# Fitting a nanobody to the helices of a LysR-family protein

How does a binder cover a surface where oily and charged side chains sit side by side? Burying hydrocarbon is generally favorable, but stripping water from a neighboring charge has a cost. Our target, a LysR-family regulatory helix-turn-helix protein from Oxalobacteraceae, poses this problem at a largely helical site that mixes isoleucine, valine and cysteine with acidic and basic residues.

The target sequence, which may be one domain of the protein: MDTKWVEDFICLADTRSFSRSASARHSSQSAFSRRIQSLETWLGTELVDRSSMPPTLTPAGRHFHGIAINLVKQLNQFRNGLGNE

The starting binder, a 125-residue nanobody: QVQLVESGGGLVQTGGSLRLSCAASGRIDDDYSMGWFRQAPGKEREFVSSISLLLGFTFYANSVKGRFTISRDNAKNTVYLQMNSLKAEDTAVYYCAARDVTIPLDSGGEGDYYWGQGTQVTVSS

Backbone model:
Amino acid sequence: MDTKWVEDFICLADTRSFSRSASARHSSQSAFSRRIQSLETWLGTELVDRSSMPPTLTPAGRHFHGIAINLVKQLNQFRNGLGNE
Amino acid sequence: QVQLVESGGGLVQTGGSLRLSCAASGRIDDDYSMGWFRQAPGKEREFVSSISLLLGFTFYANSVKGRFTISRDNAKNTVYLQMNSLKAEDTAVYYCAARDVTIPLDSGGEGDYYWGQGTQVTVSS
């Protein structure tokens, strides 16, 4: 599992566009889609329902979205490590 | 509540440049995405650009890629849209928008956005 896959998923969830997310990640759409699939394989469940237009999140995808955002926020808080509050 | 105030619109010739600003008041932090939509007369409001405050990623509509650049000033809760190589088709009211990304985009519609009042951009030949 690559932590970049978590950021890729957040981009997709926020845009609901493989094209726009891949562009933001400086990646081809096919490479971006493969990274999302890699995350899904690692988690053992589908996160994205590709049959809808625009793509939507599965129930597992909606649940993981909250986890993914909290993970990034906690890492950022640790990196800012100053306890400025 | 989040309030958004746009500035920087105006009249410019084809090929010219403008920089739009959007200042957010109220609580804006890494939980938000901020960006720009536009609406030309007789058309639906369309996405232009956004920036994730959490991740710093920038997003663009195909029609503006390479010409427009979105950026932010974290210290001021302000985002900017630098618009270069302007074309007549860029004429529209430009709206600043913000969305709390911790609230998932709902199947019943687009996620709830906070909207500014809009600023007119007119590109004359």

Residues are numbered sequentially along each chain, without an antibody numbering scheme. All structures here are computed predictions, and the outcomes come from evaluating their interfaces, with nothing measured.

The nanobody starts with all three binding loops engaged: Asp31 in CDR1, Leu54, Leu55, Phe57 and Phe59 in CDR2, and Arg99 and Leu105 in CDR3. Framework residue Phe47 also touches the target. Each mutant is built from the best design so far, the current lead, and compared with it.

## 1. Tyrosine in place of Asp31

Carrying tyrosine in place of Asp31, the nanobody is predicted to bind far more weakly than the starting design. The aspartate forms a salt bridge with target Lys73, whereas the mutant cannot be placed reliably on the target. The large ring may be hard to accommodate, though this mutant alone cannot separate added bulk from lost charge.

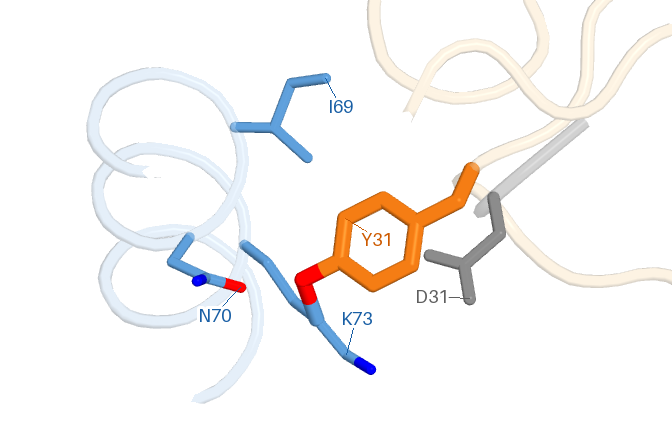
Tyrosine (orange) in place of Asp31 (gray), with target Ile69, Asn70 and Lys73 (blue). The close-ups each come from a single predicted structure, whose polar contacts are dashed; some don't hold up in repeat predictions, and the text doesn't count them.

## 2. Glycine in place of Arg99

Relative to the current lead, glycine in place of Arg99 is predicted to disfavor complex formation. This CDR3 arginine pairs with target Asp14, and without it no dependable binding arrangement emerges. Glycine removes the countercharge and can also loosen a loop, so either effect could contribute.

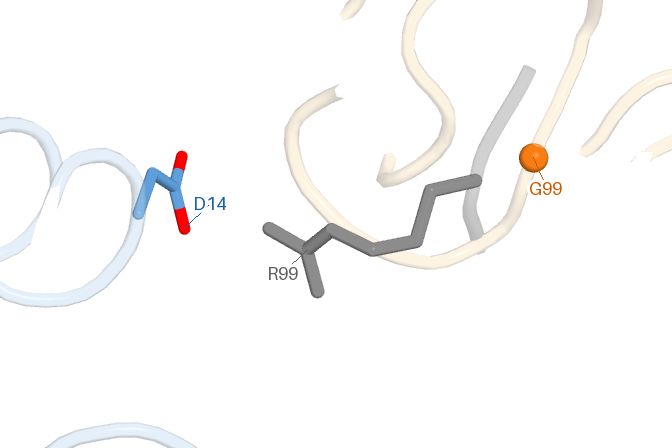
Glycine in place of Arg99, with target Asp14.

## 3. Tryptophan in place of Phe59

With tryptophan in place of Phe59, predicted affinity is far lower than the current lead's. The CDR2 phenylalanine nestles among target Cys11, Thr15, Arg20 and Ala24, while the mutant's position on the target is uncertain. A plausible reading is that this space suits a single ring and cannot take the larger indole.

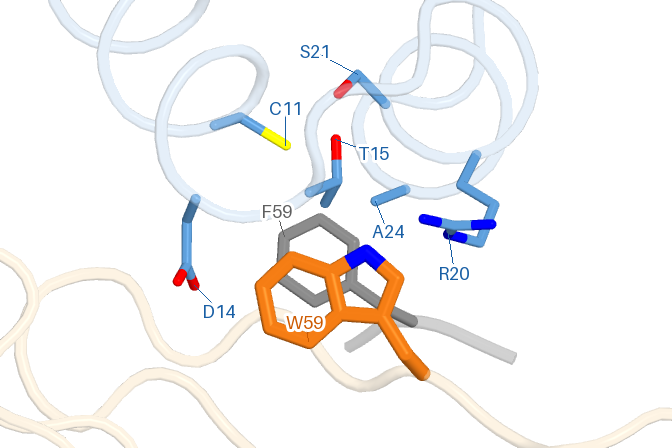
Tryptophan in place of Phe59, with target Cys11, Thr15, Arg20 and Ala24.

## 4. Alanine in place of Leu105

In the prediction, alanine in place of Leu105 probably leaves recognition of the target intact. The CDR3 leucine rests against target Arg16. Alanine still does, and adds a backbone hydrogen bond to it. Leucine's extra carbons therefore seem dispensable, but with no clear gain, the current lead keeps them.

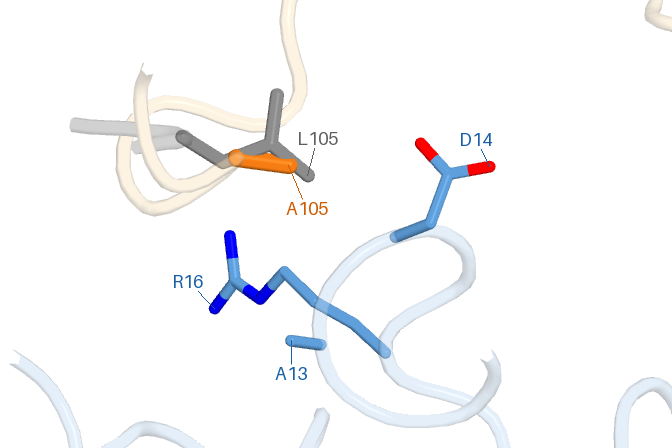
Alanine in place of Leu105, with target Ala13, Asp14 and Arg16.

## 5. Leucine in place of Phe57

The prediction flags leucine in place of Phe57 as a possible affinity gain. The CDR2 ring lies against target Cys11 and Arg25, whereas leucine only grazes those two and Ala24.

Other contacts shift too. Binder Leu54 gains a backbone hydrogen bond to target Asn76, and binder Leu55 reaches target Cys11. Target Ile69 exchanges its contact with Leu54 for one with binder Thr102. A smaller side chain may let the surrounding loops settle better. This mutant becomes the current lead.

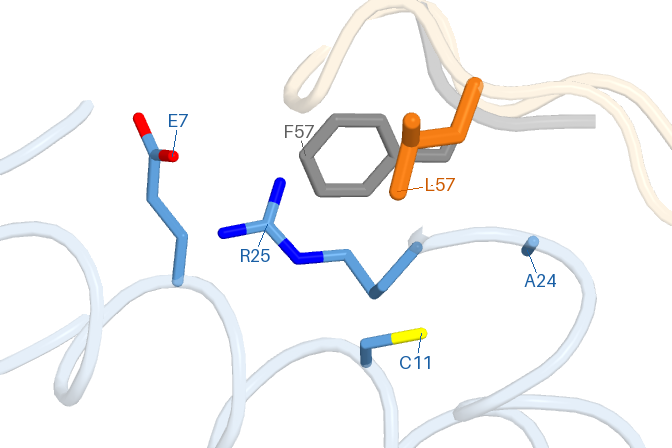
Leucine in place of Phe57, with target Glu7, Cys11, Ala24 and Arg25.

## 6. Tryptophan in place of Leu105

With tryptophan in place of Leu105, the nanobody is expected to be a weaker binder than the current lead. Tryptophan keeps leucine's contact with target Arg16, spreads onto target Ala13, Thr56 and Leu57, and hydrogen-bonds to the Ala13 backbone. However, binder Asp106 loses its backbone hydrogen bond to Arg16. The extra packing may come at the price of displacing the loop.

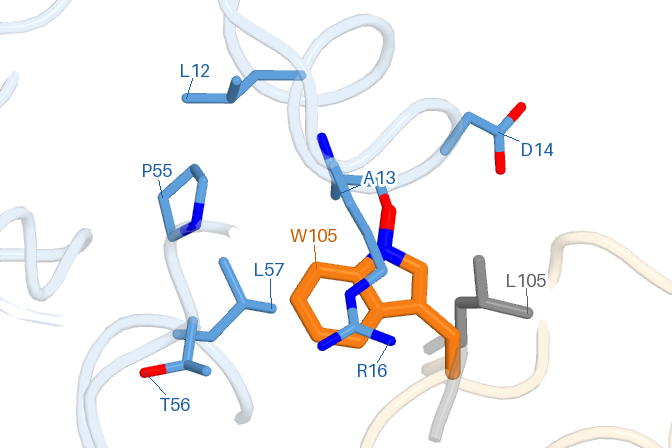
Tryptophan in place of Leu105, with target Ala13, Arg16, Thr56 and Leu57.

## 7. Isoleucine in place of Val101

Compared with the current lead, isoleucine in place of Val101 is predicted to favor the complex. This CDR3 valine only brushes target Asp14, His65 and Ile69. Isoleucine sits firmly against Asp14 and Ile69, and makes a backbone hydrogen bond to His65. One extra carbon appears to close a gap while preserving valine's branched shape. The substitution joins Leu57 in the current lead.

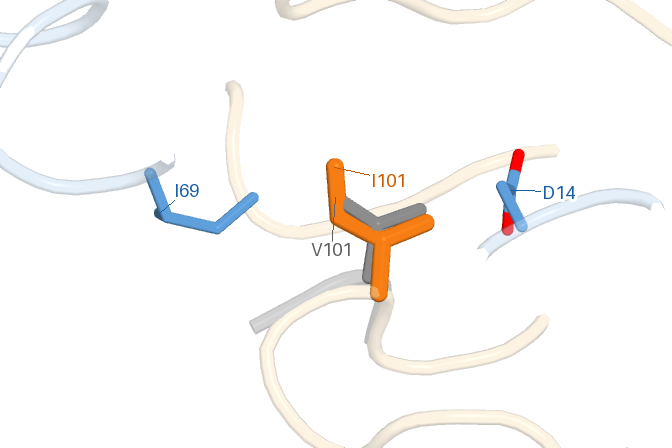
Isoleucine in place of Val101, with target Asp14 and Ile69.

## 8. Histidine in place of Ser52

Histidine in place of Ser52 gives lower computed affinity than the current lead. The CDR2 serine has no consistent target contact, while histidine presses against target Asp14 and hydrogen-bonds to it. Binder Leu57 also gains packing with target Cys11 and Arg25.

Against that, binder Phe47 leaves target Arg20, and binder Leu54 loses its backbone hydrogen bond to target Asn76. Making room for histidine may shift the nanobody enough to outweigh the new contacts.

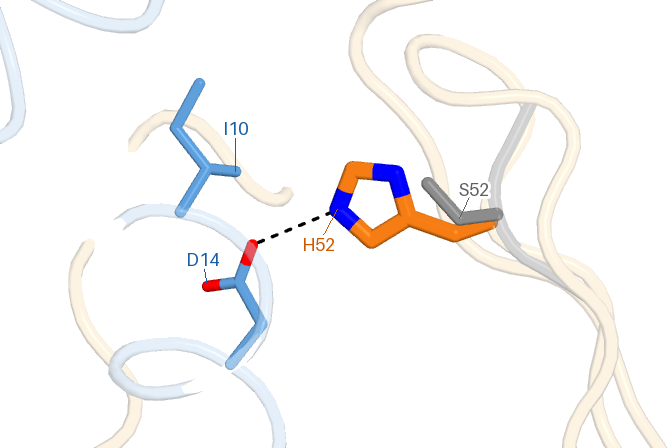
Histidine in place of Ser52, with target Ile10 and Asp14.

## 9. Tyrosine in place of Asp112

As modelled, tyrosine in place of Asp112 probably impairs recognition of the target. Neither residue at this CDR3 position touches the target consistently, so the contacts do not explain the loss. The current lead keeps its aspartate.

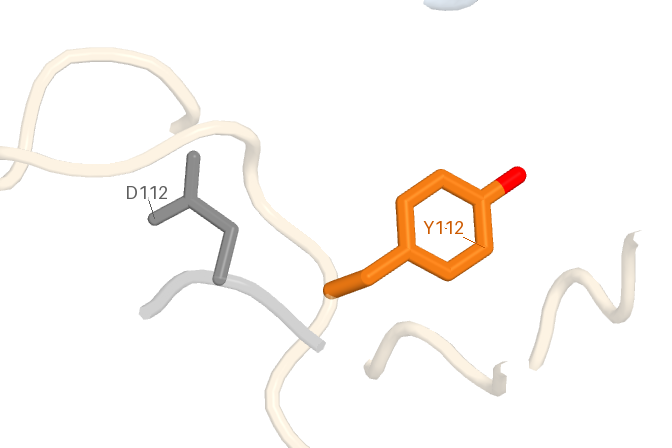
Tyrosine in place of Asp112, with the old binder laid onto the new pose and no target residue close enough to draw.

## 10. Glutamate in place of Leu105

Glutamate in place of Leu105 registers as a possible loss of predicted affinity. It retains the packing with target Arg16 and adds a salt bridge to it. Elsewhere, binder Ser33 gains a hydrogen bond to target Asp14, and binder Pro104 moves from target His65 to Arg62. The new charge pair may not repay the cost of dehydrating glutamate or rearranging the loop.

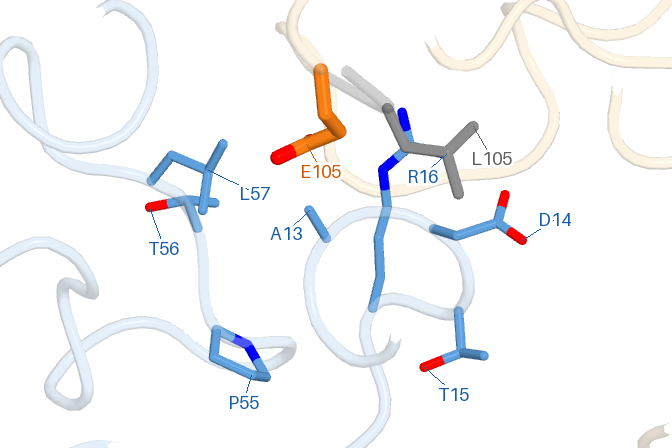
Glutamate in place of Leu105, with target Ala13, Asp14, Thr15 and Arg16.

## 11. Alanine in place of Ser33

Carrying alanine in place of Ser33, the nanobody is predicted to bind more weakly than the current lead. The CDR1 serine makes glancing contact with target Asp14, and alanine has no lasting contact at all. The hydroxyl may provide a useful polar neighbor for that carboxylate, although so light a contact is thin evidence.

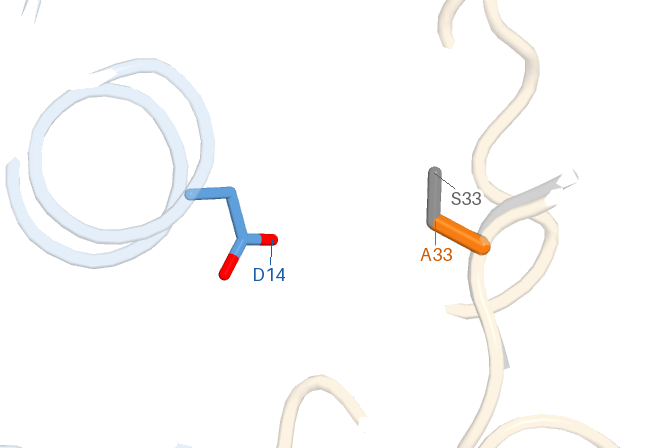
Alanine in place of Ser33, with target Asp14.

## 12. Tyrosine in place of Leu54

Relative to the current lead, tyrosine in place of Leu54 is predicted to strongly disfavor complex formation. Leucine lies against target Ile10, Val72 and Lys73, with a backbone hydrogen bond to Asn76. The mutant finds no convincing placement. This mostly aliphatic patch probably has little room for a long, rigid ring with a polar tip.

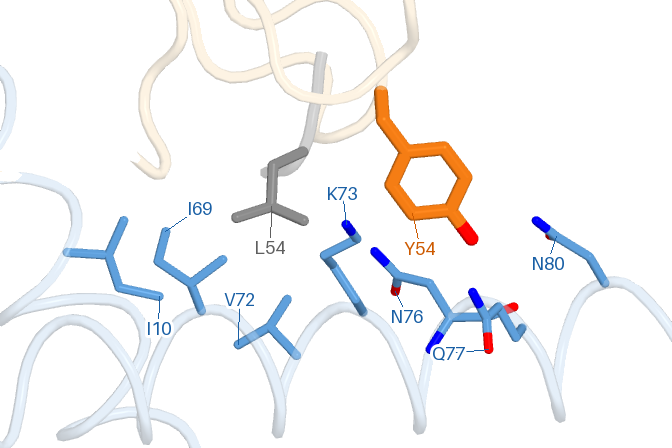
Tyrosine in place of Leu54, laid onto the earlier design's pose, with target Ile10, Val72, Lys73 and Asn76.

## 13. Lysine in place of Leu55

For lysine in place of Leu55, expected affinity falls far below that of the current lead. Leucine contacts target Glu7, Ile10 and Cys11. Lysine could in principle pair with Glu7, but no trustworthy complex is predicted. The likely difficulty is putting a charge where leucine covers nonpolar surface.

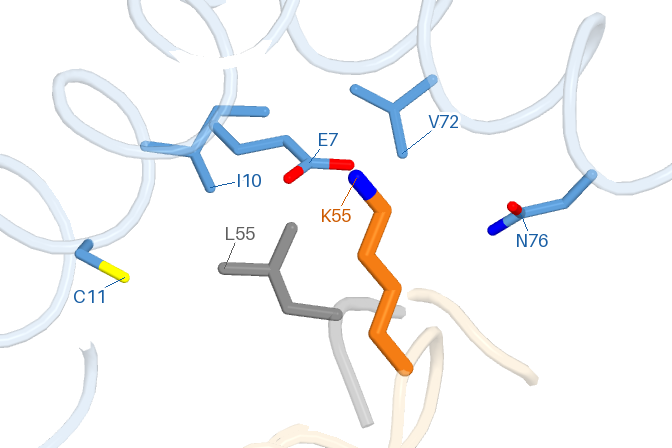
Lysine in place of Leu55, laid onto the earlier design's pose, with target Glu7, Ile10 and Cys11.

## 14. Isoleucine in place of Leu54

According to the prediction, isoleucine in place of Leu54 probably weakens recognition. It keeps the contact with target Lys73 and the backbone hydrogen bond to Asn76, but loses Ile10 and Val72. Because the two side chains are isomers, this points to shape: branching nearer the backbone seems to draw the side chain away from its hydrophobic partners.

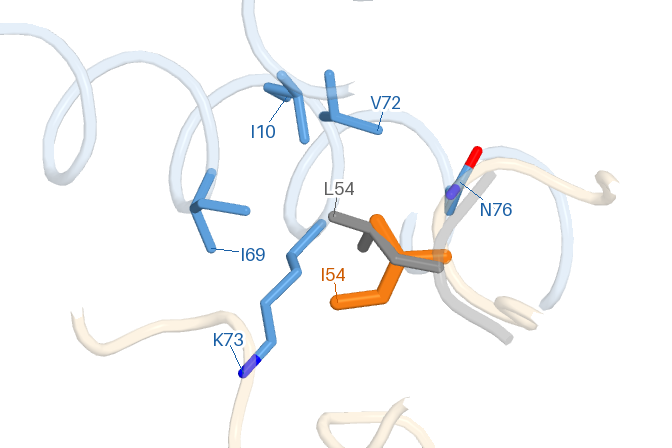
Isoleucine in place of Leu54, with target Ile10, Val72, Lys73 and Asn76.

## 15. Valine in place of Leu55

The prediction flags valine in place of Leu55 for a large possible affinity loss. Valine still meets target Glu7 and Ile10 but no longer reaches Cys11, while binder Leu57 gains contact with target Arg25. Being hydrophobic appears insufficient at position 55, which seems to need leucine's reach as well.

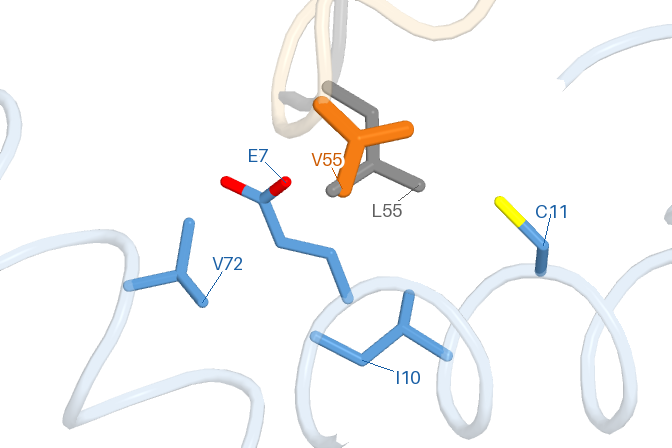
Valine in place of Leu55, with target Glu7, Ile10, Cys11 and Val72.

## 16. Leucine in place of Asp31

With leucine in place of Asp31, the nanobody is expected to bind about as well as the current lead. The salt bridge to target Lys73 gives way to packing against the same lysine, and binder Ile101 loses its backbone hydrogen bond to target His65. The charge thus seems replaceable, which suggests that tyrosine's earlier trouble lies in its size or shape. Asp31 stays.

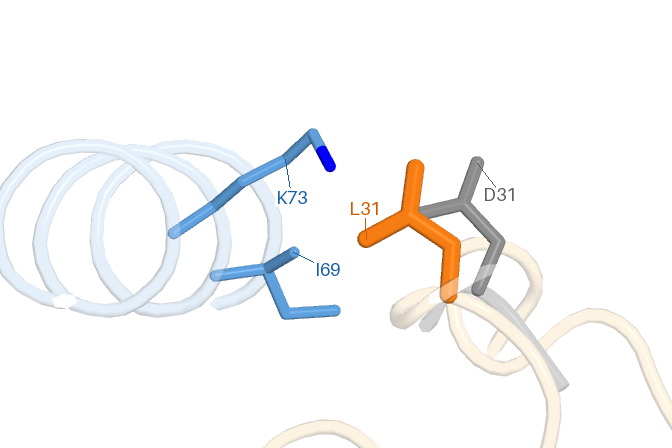
Leucine in place of Asp31, with target Ile69 and Lys73.

## 17. Valine in place of Leu57

Against the current lead, valine in place of the binder's Leu57 is predicted to favor complex formation. Leucine only skims target Cys11, Ala24 and Arg25, whereas valine settles against Cys11 and Ala24. Binder Leu55 gives up its own Cys11 contact. The progression from phenylalanine through leucine to valine suggests that a compact side chain fits this spot best. Val57 is carried forward with Ile101.

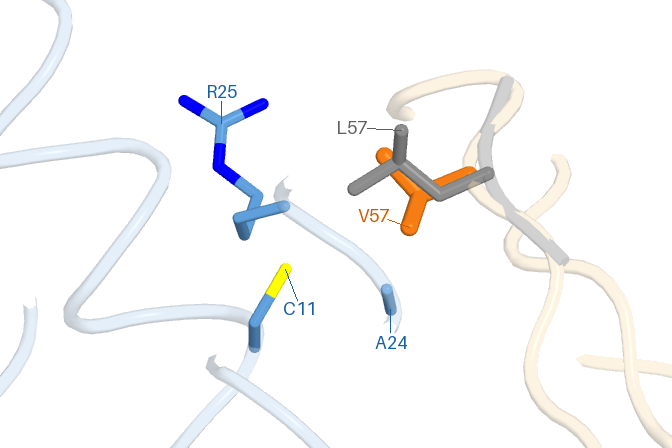
Valine in place of Leu57, with target Cys11, Ala24 and Arg25.

## 18. Methionine in place of Phe59

Methionine in place of Phe59 gives far lower modelled affinity than the current lead. It keeps the ring's contacts with target Thr15 and Ala24 but loses Cys11 and Arg20, and binder Val57 also comes away from Cys11. A slender, flexible chain apparently cannot stand in for a broad aromatic face.

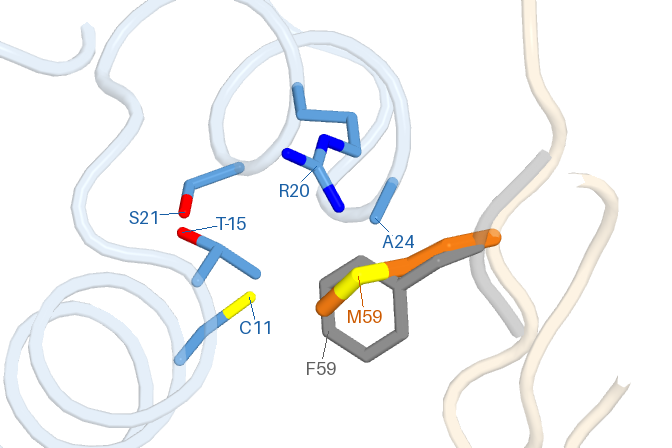
Methionine in place of Phe59, with target Cys11, Thr15, Arg20 and Ala24.

## 19. Leucine in place of Phe59

As modelled, leucine in place of Phe59 probably impairs recognition severely. Like methionine, it holds target Thr15 and Ala24 while losing Cys11 and Arg20, and binder Val57 again leaves Cys11. Binder Leu54 gains contact with target Ile10, and binder Asp106 trades its backbone hydrogen bond to target Arg16 for a salt bridge with Arg62. Those additions do not seem to make up for the missing ring.

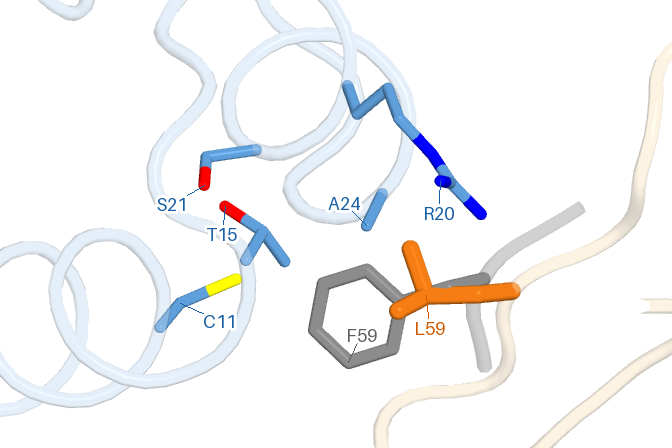
Leucine in place of Phe59, with target Cys11, Thr15, Arg20 and Ala24.

## The final design

The best design is mutant 17, which carries valine in place of the original Phe57 and isoleucine in place of Val101. It is predicted to bind far better than the starting nanobody, with moderate confidence in the modelled interface.

Its sequence: QVQLVESGGGLVQTGGSLRLSCAASGRIDDDYSMGWFRQAPGKEREFVSSISLLLGVTFYANSVKGRFTISRDNAKNTVYLQMNSLKAEDTAVYYCAARDITIPLDSGGEGDYYWGQGTQVTVSS

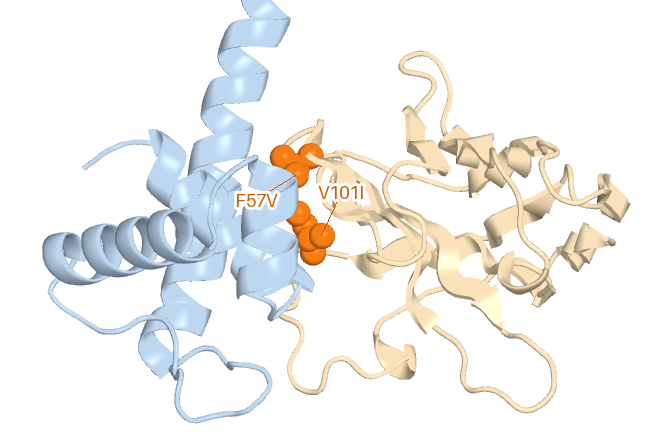
The final complex, with the target pale blue, the binder pale orange and the side chains that differ from the start as orange spheres.

## What this target wants from a binder

The predictions favor a hydrophobic CDR2 with closely matched shapes. Phe59 covers target Cys11, Thr15, Arg20 and Ala24, and fares far better than a larger ring or the nonaromatic replacements tried. Beside it, position 57 favors compact valine against target Cys11 and Ala24. Leucine is preferred at 54, against target Ile69, Val72 and Lys73, and at 55, against target Glu7, Ile10 and Val72.

Around that core, the predictions favor isoleucine at 101 to reach target Ile69, arginine at 99 to pair with target Asp14, and serine at both 33 and 52. Asp112 is preferred over tyrosine despite having no steady contact. There is some freedom at position 31, which accepts aspartate or leucine beside target Lys73, and at 105, which accepts leucine or alanine beside target Arg16.

The predictions argue against bulky rings at 31, 52, 54, 57 and 105, lysine at 55, glutamate at 105, and branching close to the backbone at 54 or 55. They also caution against judging a substitution by one new hydrogen bond or salt bridge, since several mutants gain one, lose contacts elsewhere and fare worse overall.